# A helical minibinder for a Fulvivirga lipocalin-like protein

We start with a 78-residue minibinder that lays two helices against its target, a lipocalin-like domain-containing protein from Fulvivirga.

Target sequence: MKALRYIIAICTITSLMAIMGCDSGGEEAQPNPAVQQVALLVNEGKPWVAQSETSVLKDGFDVSDQFEGFNVTFSEGTFKTENAISSAWPAEGNWQLSGQDINTILRGDGVAMKTRIIGNTLTLTFTAGGPSGGRINSVEGEYQFELISQ

Starting design: SEELMILSLRKSMLEMLRSMFIMRNDELQKEAKRAEEQGENTSEEAKEANKKERKFLADLERIVDKMIAFVEAQIAAQ

Backbone model:
């Protein structure tokens, strides 16, 4: 069941790349890794959900109970969260893939998030919070969110 | 306008309050992390109390985030 969905999703992405790819004007289209990555993150519109244990680390310390019920849903160019706190996530925002590394997302608020997708698990690693220009309205932290597609 | 100044002051006060919750949460986390790294004998009751206080502070931060968003909407409506 999961393997079949995976195969179908990959085939859909490949077909889309072939139709829309500028570099694919020839007879054989190559899959665009960036389009594949966007499709994986978008996750068919399904949210990525934090679990109740060890899902969220801040500076290596388990803070999962502070993010109870957290989820993030990616669409093309935007995301929405539930149960976020502004020191780590805005309620919603813009995003794009890094032009230097397709495994890095650039959030519209200036945070770069490294991504890793293995099966139905998305891991996001980023530094967020902290004073900007001397303000003391948040504390900087290195976060790891390990999220499950449900 | 006077209304805009009052709203701006309210927003600033809420931002300061949020910052206090964030800083206290970080203090408690650093205390917990330091105790673990130094092998201190901290009771499970004390560890749980620290964890519950940090969760409470995160919940307060979330509430203040919503209050700030409401004030920002009022400012934008001016």
């Amino acid at each position: 069941m999961k393997a079949l969905r995976y195969i179908i999703a990959i085939c859909t992405i490949t077909s889309l790349m072939a139709i829309m790819g500028c570099d694919s004007g020839g007879e054989e289209a190559q899959p665009n890794p960036a389009v594949q990555q966007v499709a994986l993150l978008v996750n068919e519109g399904k949210p990525w959900v934090a679990q109740s244990e060890t899902s969220v680390l801040k500076d290596g310390f388990d803070v999962s109970d502070q993010f109870e019920g957290f989820n993030v849903t990616f669409s093309e160019g935007t995301f929405k969260t539930e149960n976020a706190i502004s020191s780590a996530w805005p309620a919603e925002g813009n995003w794009q893939l890094s032009g230097q590394d397709i495994n890095t997302i650039l959030r519209g608020d200036g945070v770069a998030m490294k991504t890793r997708i293995i099966g139905n698990t998305l891991t996001l690693t980023f530094t967020a919070g902290g004073p900007s220009g001397g303000r003391i309205n948040s504390v900087e932290g290195e976060y790891q969110f390990e999220l499950i597609s449900q | 306008s006077e209304e805009l100044m009052i709203l701006s002051l309210r927003k600033s006060m809420l931002e300061m309050l949020r910052s206090m919750f964030i800083m206290r949460n970080d203090e408690l986390q650093k205390e917990a992390k330091r105790a673990e790294e130094q092998g201190e004998n901290t009771s499970e009751e004390a560890k749980e109390a620290n964890k519950k206080e940090r969760k409470f502070l995160a919940d307060l931060e979330r509430i203040v985030d919503k209050m700030i968003a409401f004030v920002e909407a009022q400012i934008a409506a001016q």

On the binder's first helix, R18 hydrogen-bonds to target S86 and N25 to target Q66, while D26 forms a salt bridge with target K58 and Q29 rests against target K58 and F61. On the second helix, binder E61, R62 and D65 hydrogen-bond to the target loop running from N83 to S87.

All the structures and binding effects we discuss are computed estimates that experiments would have to confirm. Each mutant is made from the running best and compared with it.

## The serine loop and the patch around target F61

We begin with three swaps, N25->K, K33->R and E61->V. Binder N25 hydrogen-bonds to target Q66 and K33 to the backbone of target D59, while E61 touches target I85 and bonds to S87. Predicted binding is greatly reduced. The mutant cannot be placed reliably on the target. Valine cannot make glutamate's hydrogen bonds, which may matter, but any of the swaps could be responsible.

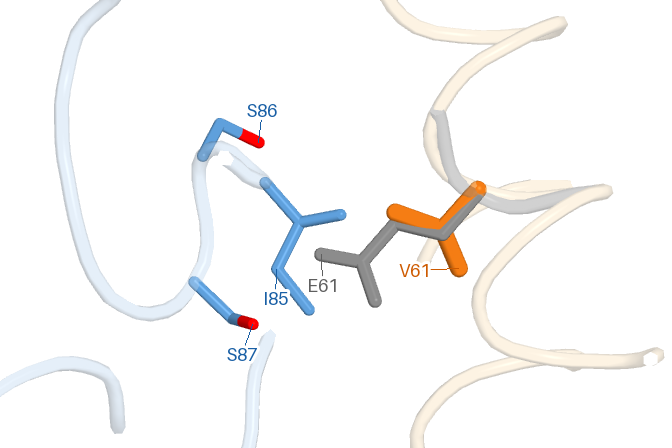
E61->V overlaid on the earlier pose near target I85, S86 and S87, with the old side chain gray, the new one orange and target residues blue. The close-ups each come from a single predicted structure, whose polar contacts are dashed; the text goes by what most predictions agree on, which may be fewer bonds.

Now take Q29->H, where the glutamine touches target K58 and F61 and hydrogen-bonds to the K58 backbone. This mutant is a far better predicted binder and becomes the running best. Histidine keeps both neighbors and hydrogen-bonds to target D59, although binder D26 loses its salt bridge. A flat ring with polar nitrogens plausibly suits a spot flanked by an aromatic residue and an acidic one.

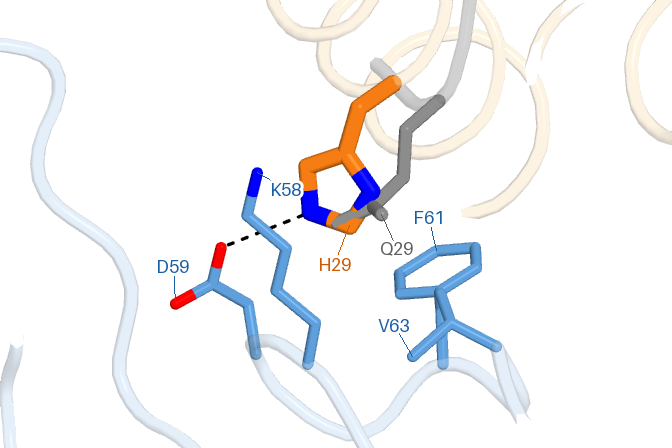
Q29->H among target K58, D59, F61 and V63.

## The binder's connecting loop and the polar contacts

N41->D changes a residue in the binder's connecting loop that has no lasting contact with the target. Predicted binding is essentially unchanged, so we keep N41. The aspartate finds no partner either, and its charge is probably too distant to matter.

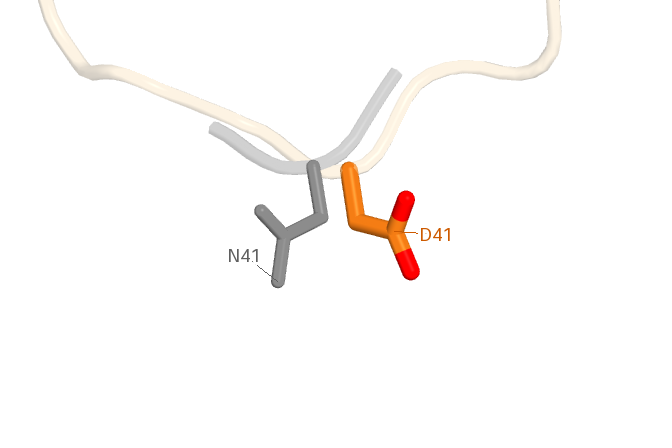
N41->D, with no target residue near enough to draw.

With E61->R, we change a glutamate that, in the running best, lies against target I85 and hydrogen-bonds to the backbones and side chains of S86 and S87. Computed binding goes down sharply. The binder adopts a different pose, with the arginine forming a salt bridge to target E146 and touching I148. The serine loop seems to need a hydrogen-bond acceptor here, a role that arginine's side chain cannot fill.

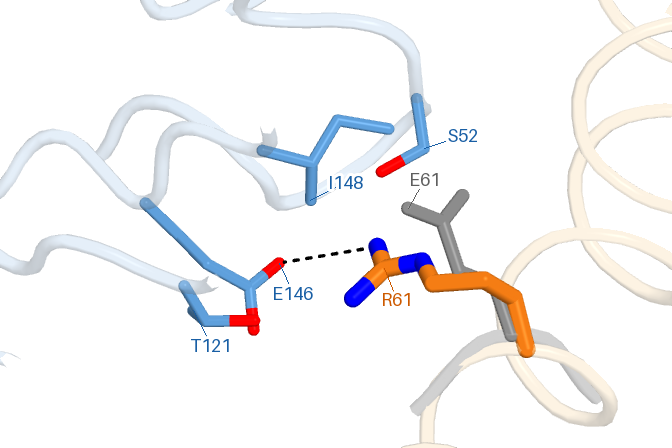
E61->R with the old binder overlaid on the new pose, near target S52, T121, E146 and I148.

R18->Y replaces an arginine that now sits close to another positive charge, target R135. Predicted affinity decreases greatly, and no dependable pose emerges. Removing a possible repulsion is evidently not enough. The flexible arginine, which reaches target S86 in the starting design, may offer polar contacts that a stiff ring cannot reproduce.

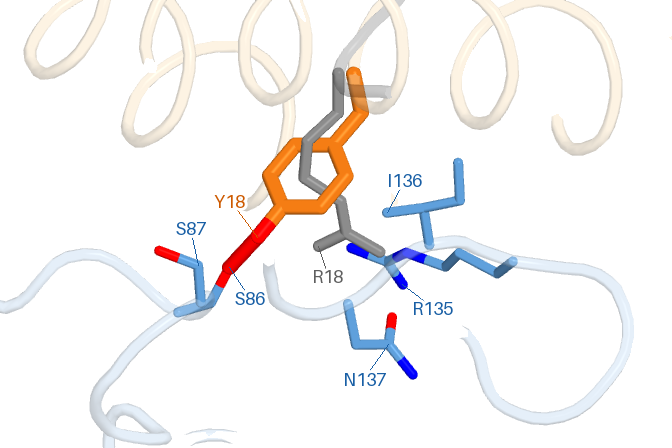
R18->Y with target S86, S87, R135, I136 and N137.

## The rim beside target F61

Next come A32->P, K33->L and E36->F. Binder K33 and E36 lie against target F61, and A32 only grazes it. The result is a much poorer predicted binder. All three new residues touch that ring, and contacts appear elsewhere, including a salt bridge from binder E15 to target R135. However, binder E61 and D65 lose their bonds to the target S86 backbone. Proline may distort the helix and shift the interface, though its effect is not isolated.

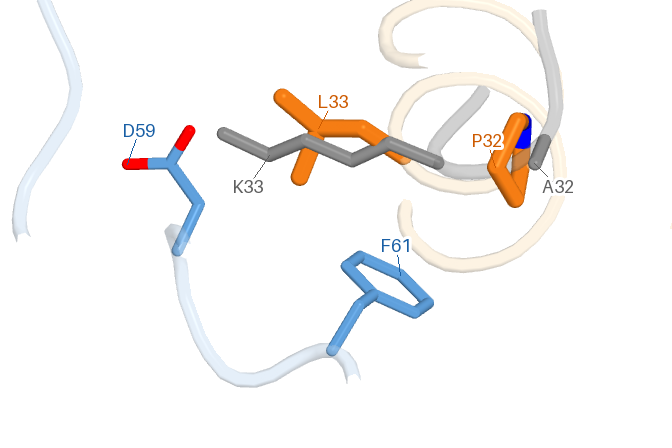
K33->L and A32->P beside target D59 and F61.

Another mutant combines M23->I, K33->P and E36->N. The methionine brushes target N137, and the other two residues touch target F61. Computed binding goes down steeply. P33 still meets the ring, but I23 and N36 have no stable partners. Binder D26 regains its salt bridge, while E61 loses a hydrogen bond to target S87. A proline within the helix is again a suspect, since it lacks the backbone hydrogen that helices rely on.

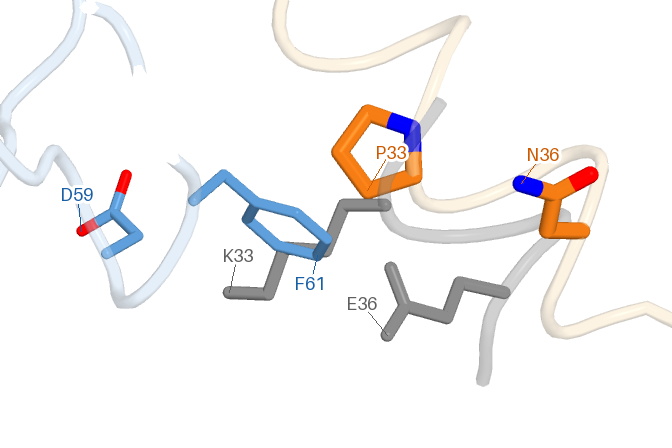
K33->P and E36->N beside target D59 and F61.

Consider E36->S, E48->A and K52->A. Of these binder residues, only E36 consistently touches the target, at F61. Predicted binding is improved, and all three swaps join H29 in the running best. Serine keeps the ring contact. Elsewhere, binder I22 now meets target S87, and binder K51 gains a salt bridge to target D65 and a hydrogen bond to the target D62 backbone. The alanines may favor the helix, or the smaller serine may let the binder settle differently; we cannot separate these possibilities.

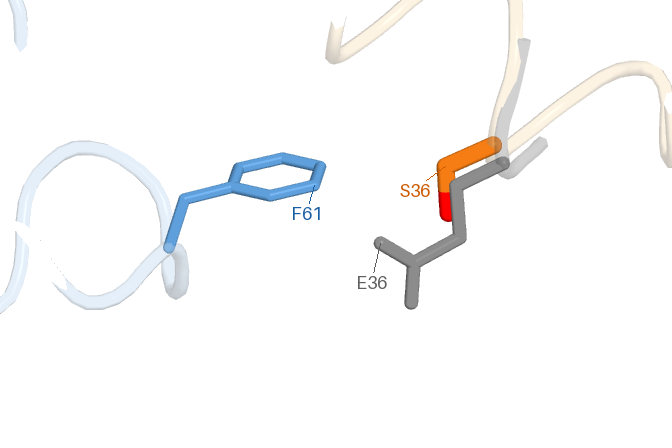
E36->S next to target F61.

## The margins of the first helix

S19->G, M23->L and Q38->E come together. In the running best, binder S19 and Q38 have no persistent contacts, and M23 just reaches target V139. Predicted affinity stays about the same, and the swaps are not kept. Leucine makes the same glancing contact and the other two remain unengaged, which probably explains the indifference.

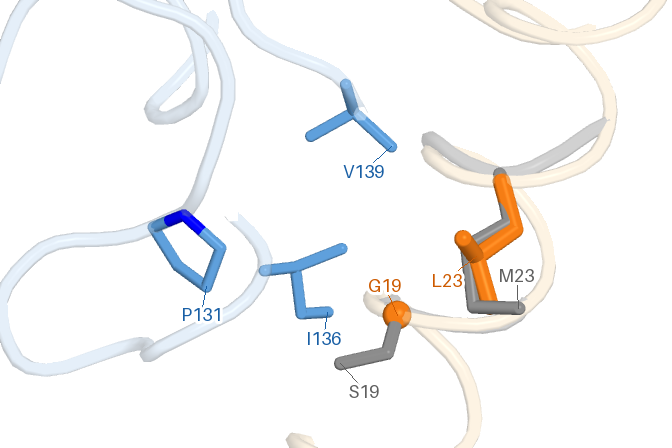
M23->L and S19->G near target P131, I136 and V139.

M16->E puts a charge at another binder position without a regular partner. Computed binding is about level, so M16 stays. The glutamate does not engage the target either, and binder K51 loses some close contact with target D65 at no apparent cost.

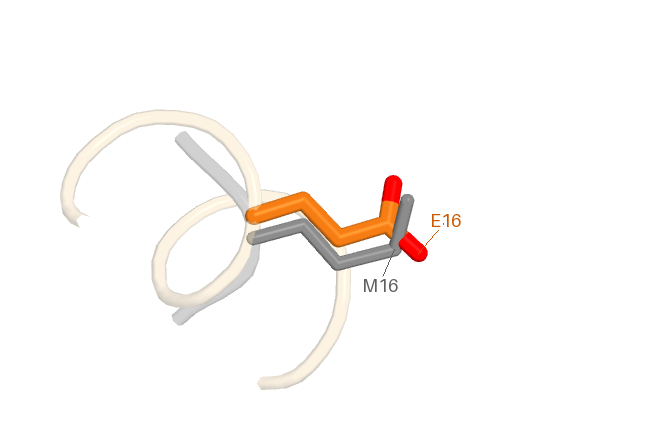
M16->E, with no target residue within drawing range.

## Across the middle of the interface

Now we combine D26->R, E61->S and D65->E. Binder D26 rests on target V139, while binder E61 and D65 both hydrogen-bond to target S86, with E61 also holding S87. Predicted binding is severely reduced, and the mutant has no trustworthy placement. Shortening one loop-binding side chain and lengthening the other could spoil their geometry, but the charge reversal at position 26 is also a candidate.

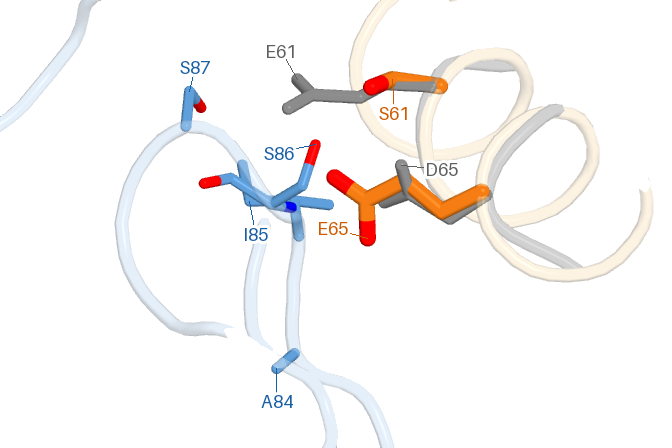
E61->S and D65->E overlaid on the earlier pose, beside target A84, I85, S86 and S87.

H29->F exchanges one ring for another. The histidine touches target K58 and F61 and hydrogen-bonds to D59. This mutant is a poorer predicted binder. Phenylalanine contacts target K58, D59, F61 and V63 but cannot make that hydrogen bond. Binder K33 gains a salt bridge to target D59, while binder K51 loses its bridge to target D65 and binder R18 its bond to target S86. Broader nonpolar contact apparently does not replace the polar one.

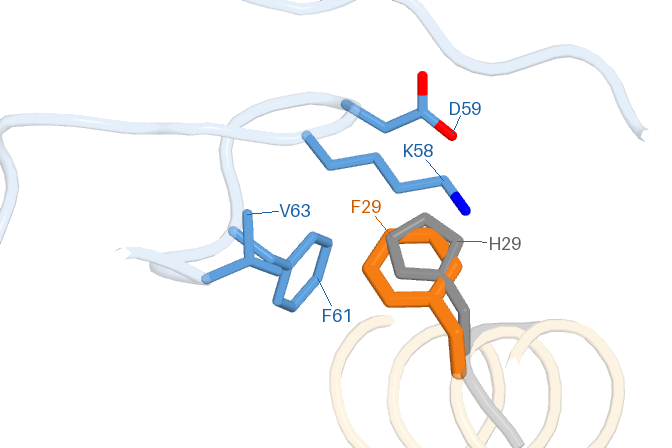
H29->F among target K58, D59, F61 and V63.

Then we have D26->V, H29->W and K51->N. Binder D26 touches target V139, H29 sits among target K58, D59 and F61, and K51 bonds to target D62 and D65. Predicted affinity decreases sharply, with no clear binding arrangement to inspect. Tryptophan may be too bulky, asparagine cannot form lysine's salt bridge, and valine removes a charge, so several explanations remain open.

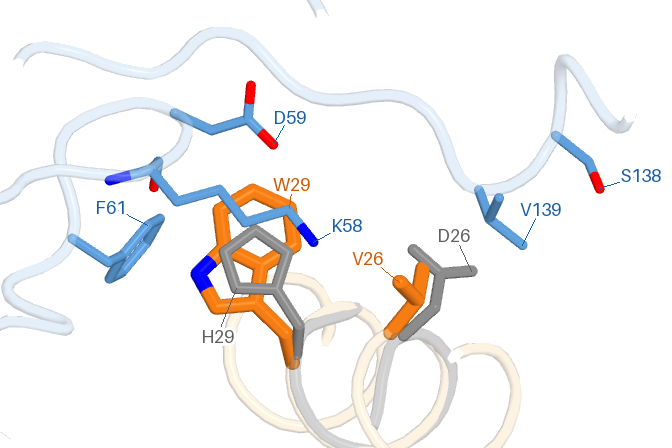
H29->W and D26->V overlaid on the earlier pose, with target K58, D59, F61, S138 and V139.

## The target loops around N83 and V139

R62->F changes an arginine that hydrogen-bonds to the backbones of target Q66, N83 and A84 and lies along N83 and I85. Computed binding goes down a long way. No pose can be assigned with confidence. Backbone carbonyl oxygens need hydrogen-bond donors, and the likely problem is that phenylalanine's side chain has none.

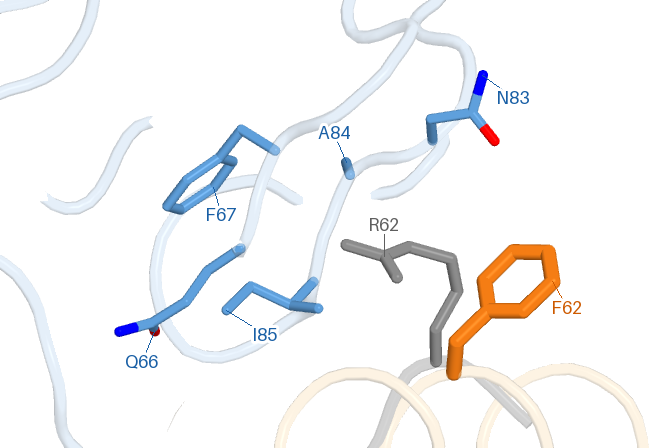
R62->F overlaid on the earlier pose, with target Q66, F67, N83, A84 and I85.

On the first helix, we try R10->M, S19->D and M23->I. Binder R10 and S19 lack stable contacts, and M23 skims target V139. Predicted binding is effectively unchanged, and the running best stands. D19 now brushes target P131 and I23 rests against target I136, but these peripheral contacts seem to bring no net benefit.

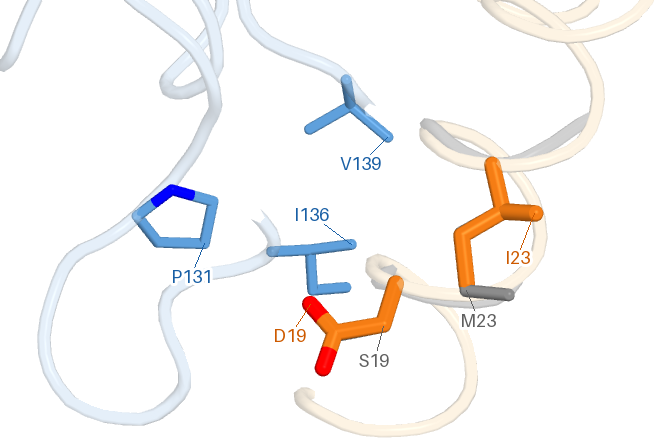
M23->I and S19->D near target P131, I136 and V139.

R62->Y returns us to the arginine that holds the target backbone at Q66, N83 and A84. We get a far poorer predicted binder, without a credible pose. Tyrosine does have a donor, but one hydroxyl on a rigid ring probably cannot match the reach and spread of arginine's donors. That reading fits phenylalanine too.

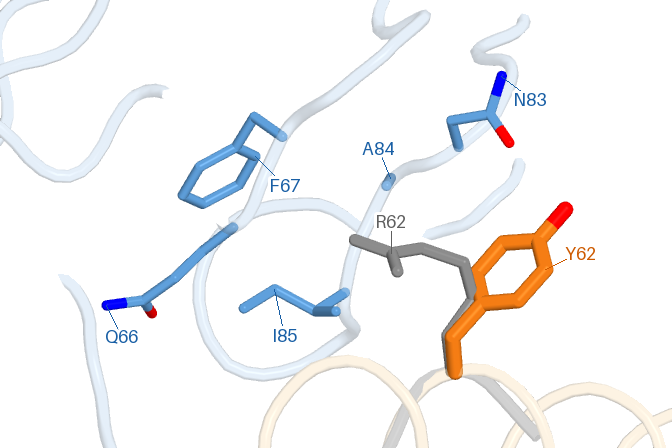
R62->Y overlaid on the earlier pose, with target Q66, F67, N83, A84 and I85.

D26->M alters only the binder aspartate that rests on target V139. Predicted affinity decreases greatly. Methionine touches the same valine, so the contacts do not explain the result. The negative charge may be useful near target K58, its salt-bridge partner in some earlier structures, but that is an inference.

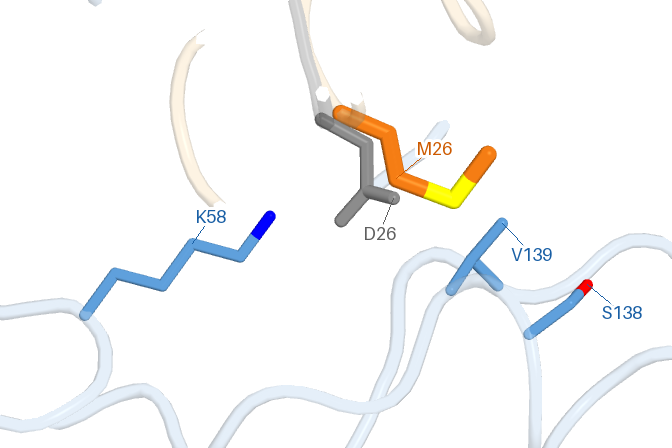
D26->M with target K58, S138 and V139.

## The stretch from target K58 to Q66

H29->Q restores the starting residue where histidine touches target K58 and F61 and bonds to D59. Predicted binding is strongly reduced. Glutamine keeps the K58 contact and the D59 bond but loses target F61. Binder S36 also leaves that ring, and binder K51 loses its salt bridge. Together with the phenylalanine mutant, this suggests that histidine's advantage lies in supplying the ring contact and the D59 bond at once.

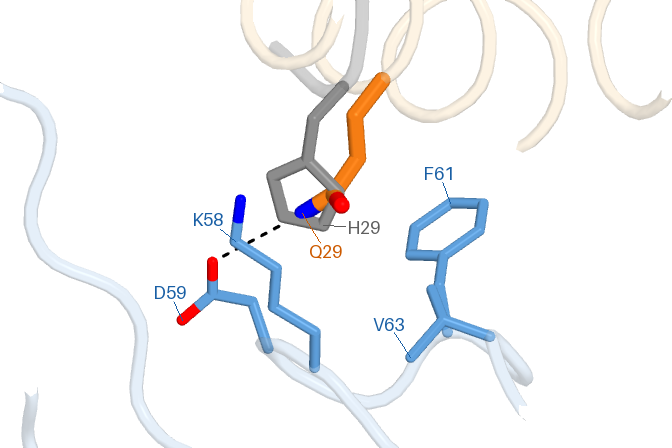
H29->Q among target K58, D59, F61 and V63.

N25->H replaces the binder asparagine that hydrogen-bonds to target Q66. Computed binding goes down. Histidine keeps that bond and binder K33 gains contact with target D59, but binder R18 and E61 each lose a hydrogen bond to target S86, and binder I22 leaves target S87. The larger side chain may nudge the binder away from the serine loop.

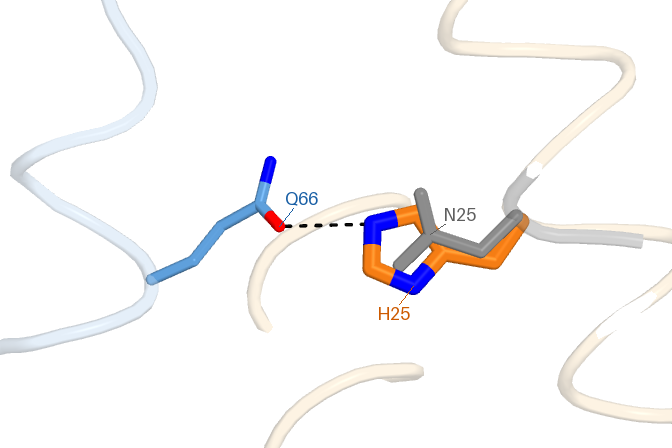
N25->H beside target Q66.

## The whole interface

The best design overall carries Q29->H, E36->S, E48->A and K52->A. It is a far better predicted binder than the starting design, and its interface is modelled with confidence.

Final design: SEELMILSLRKSMLEMLRSMFIMRNDELHKEAKRASEQGENTSEEAKAANKAERKFLADLERIVDKMIAFVEAQIAAQ

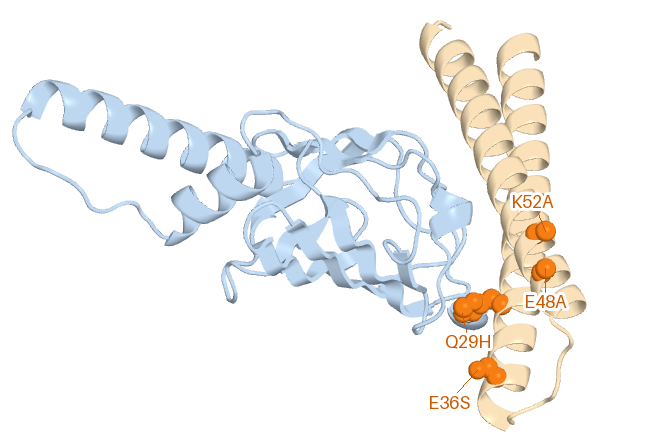
The final complex, with the target pale blue, the binder pale orange and side chains that differ from the start as orange spheres.

So what does this target want? At its N83 to S87 loop, the predictions favor well-placed polar groups: acidic acceptors at binder positions 61 and 65, an arginine at 62 to donate to the backbone, and another at 18 near target S86. The case for binder D65 rests mainly on its contacts, since it is never swapped alone.

Beside target K58, D59 and F61, they favor histidine at binder position 29, a compact ring that can also hydrogen-bond. Nearby on the binder, they prefer asparagine at 25 and aspartate at 26. Binder S36, A48 and A52 are favored as a group, accompanied by a salt bridge from binder K51 to target D65.

Binder positions 10, 16, 19, 23, 38 and 41 can tolerate change, with little predicted gain. The predictions argue against the aromatic rings tried at 18 and 62, reversing the charge at 61, putting methionine at 26 and, less certainly, placing proline in the first helix. They also favor checking the serine loop after any swap, because a new side chain can keep its own contact while hydrogen bonds are lost across the interface.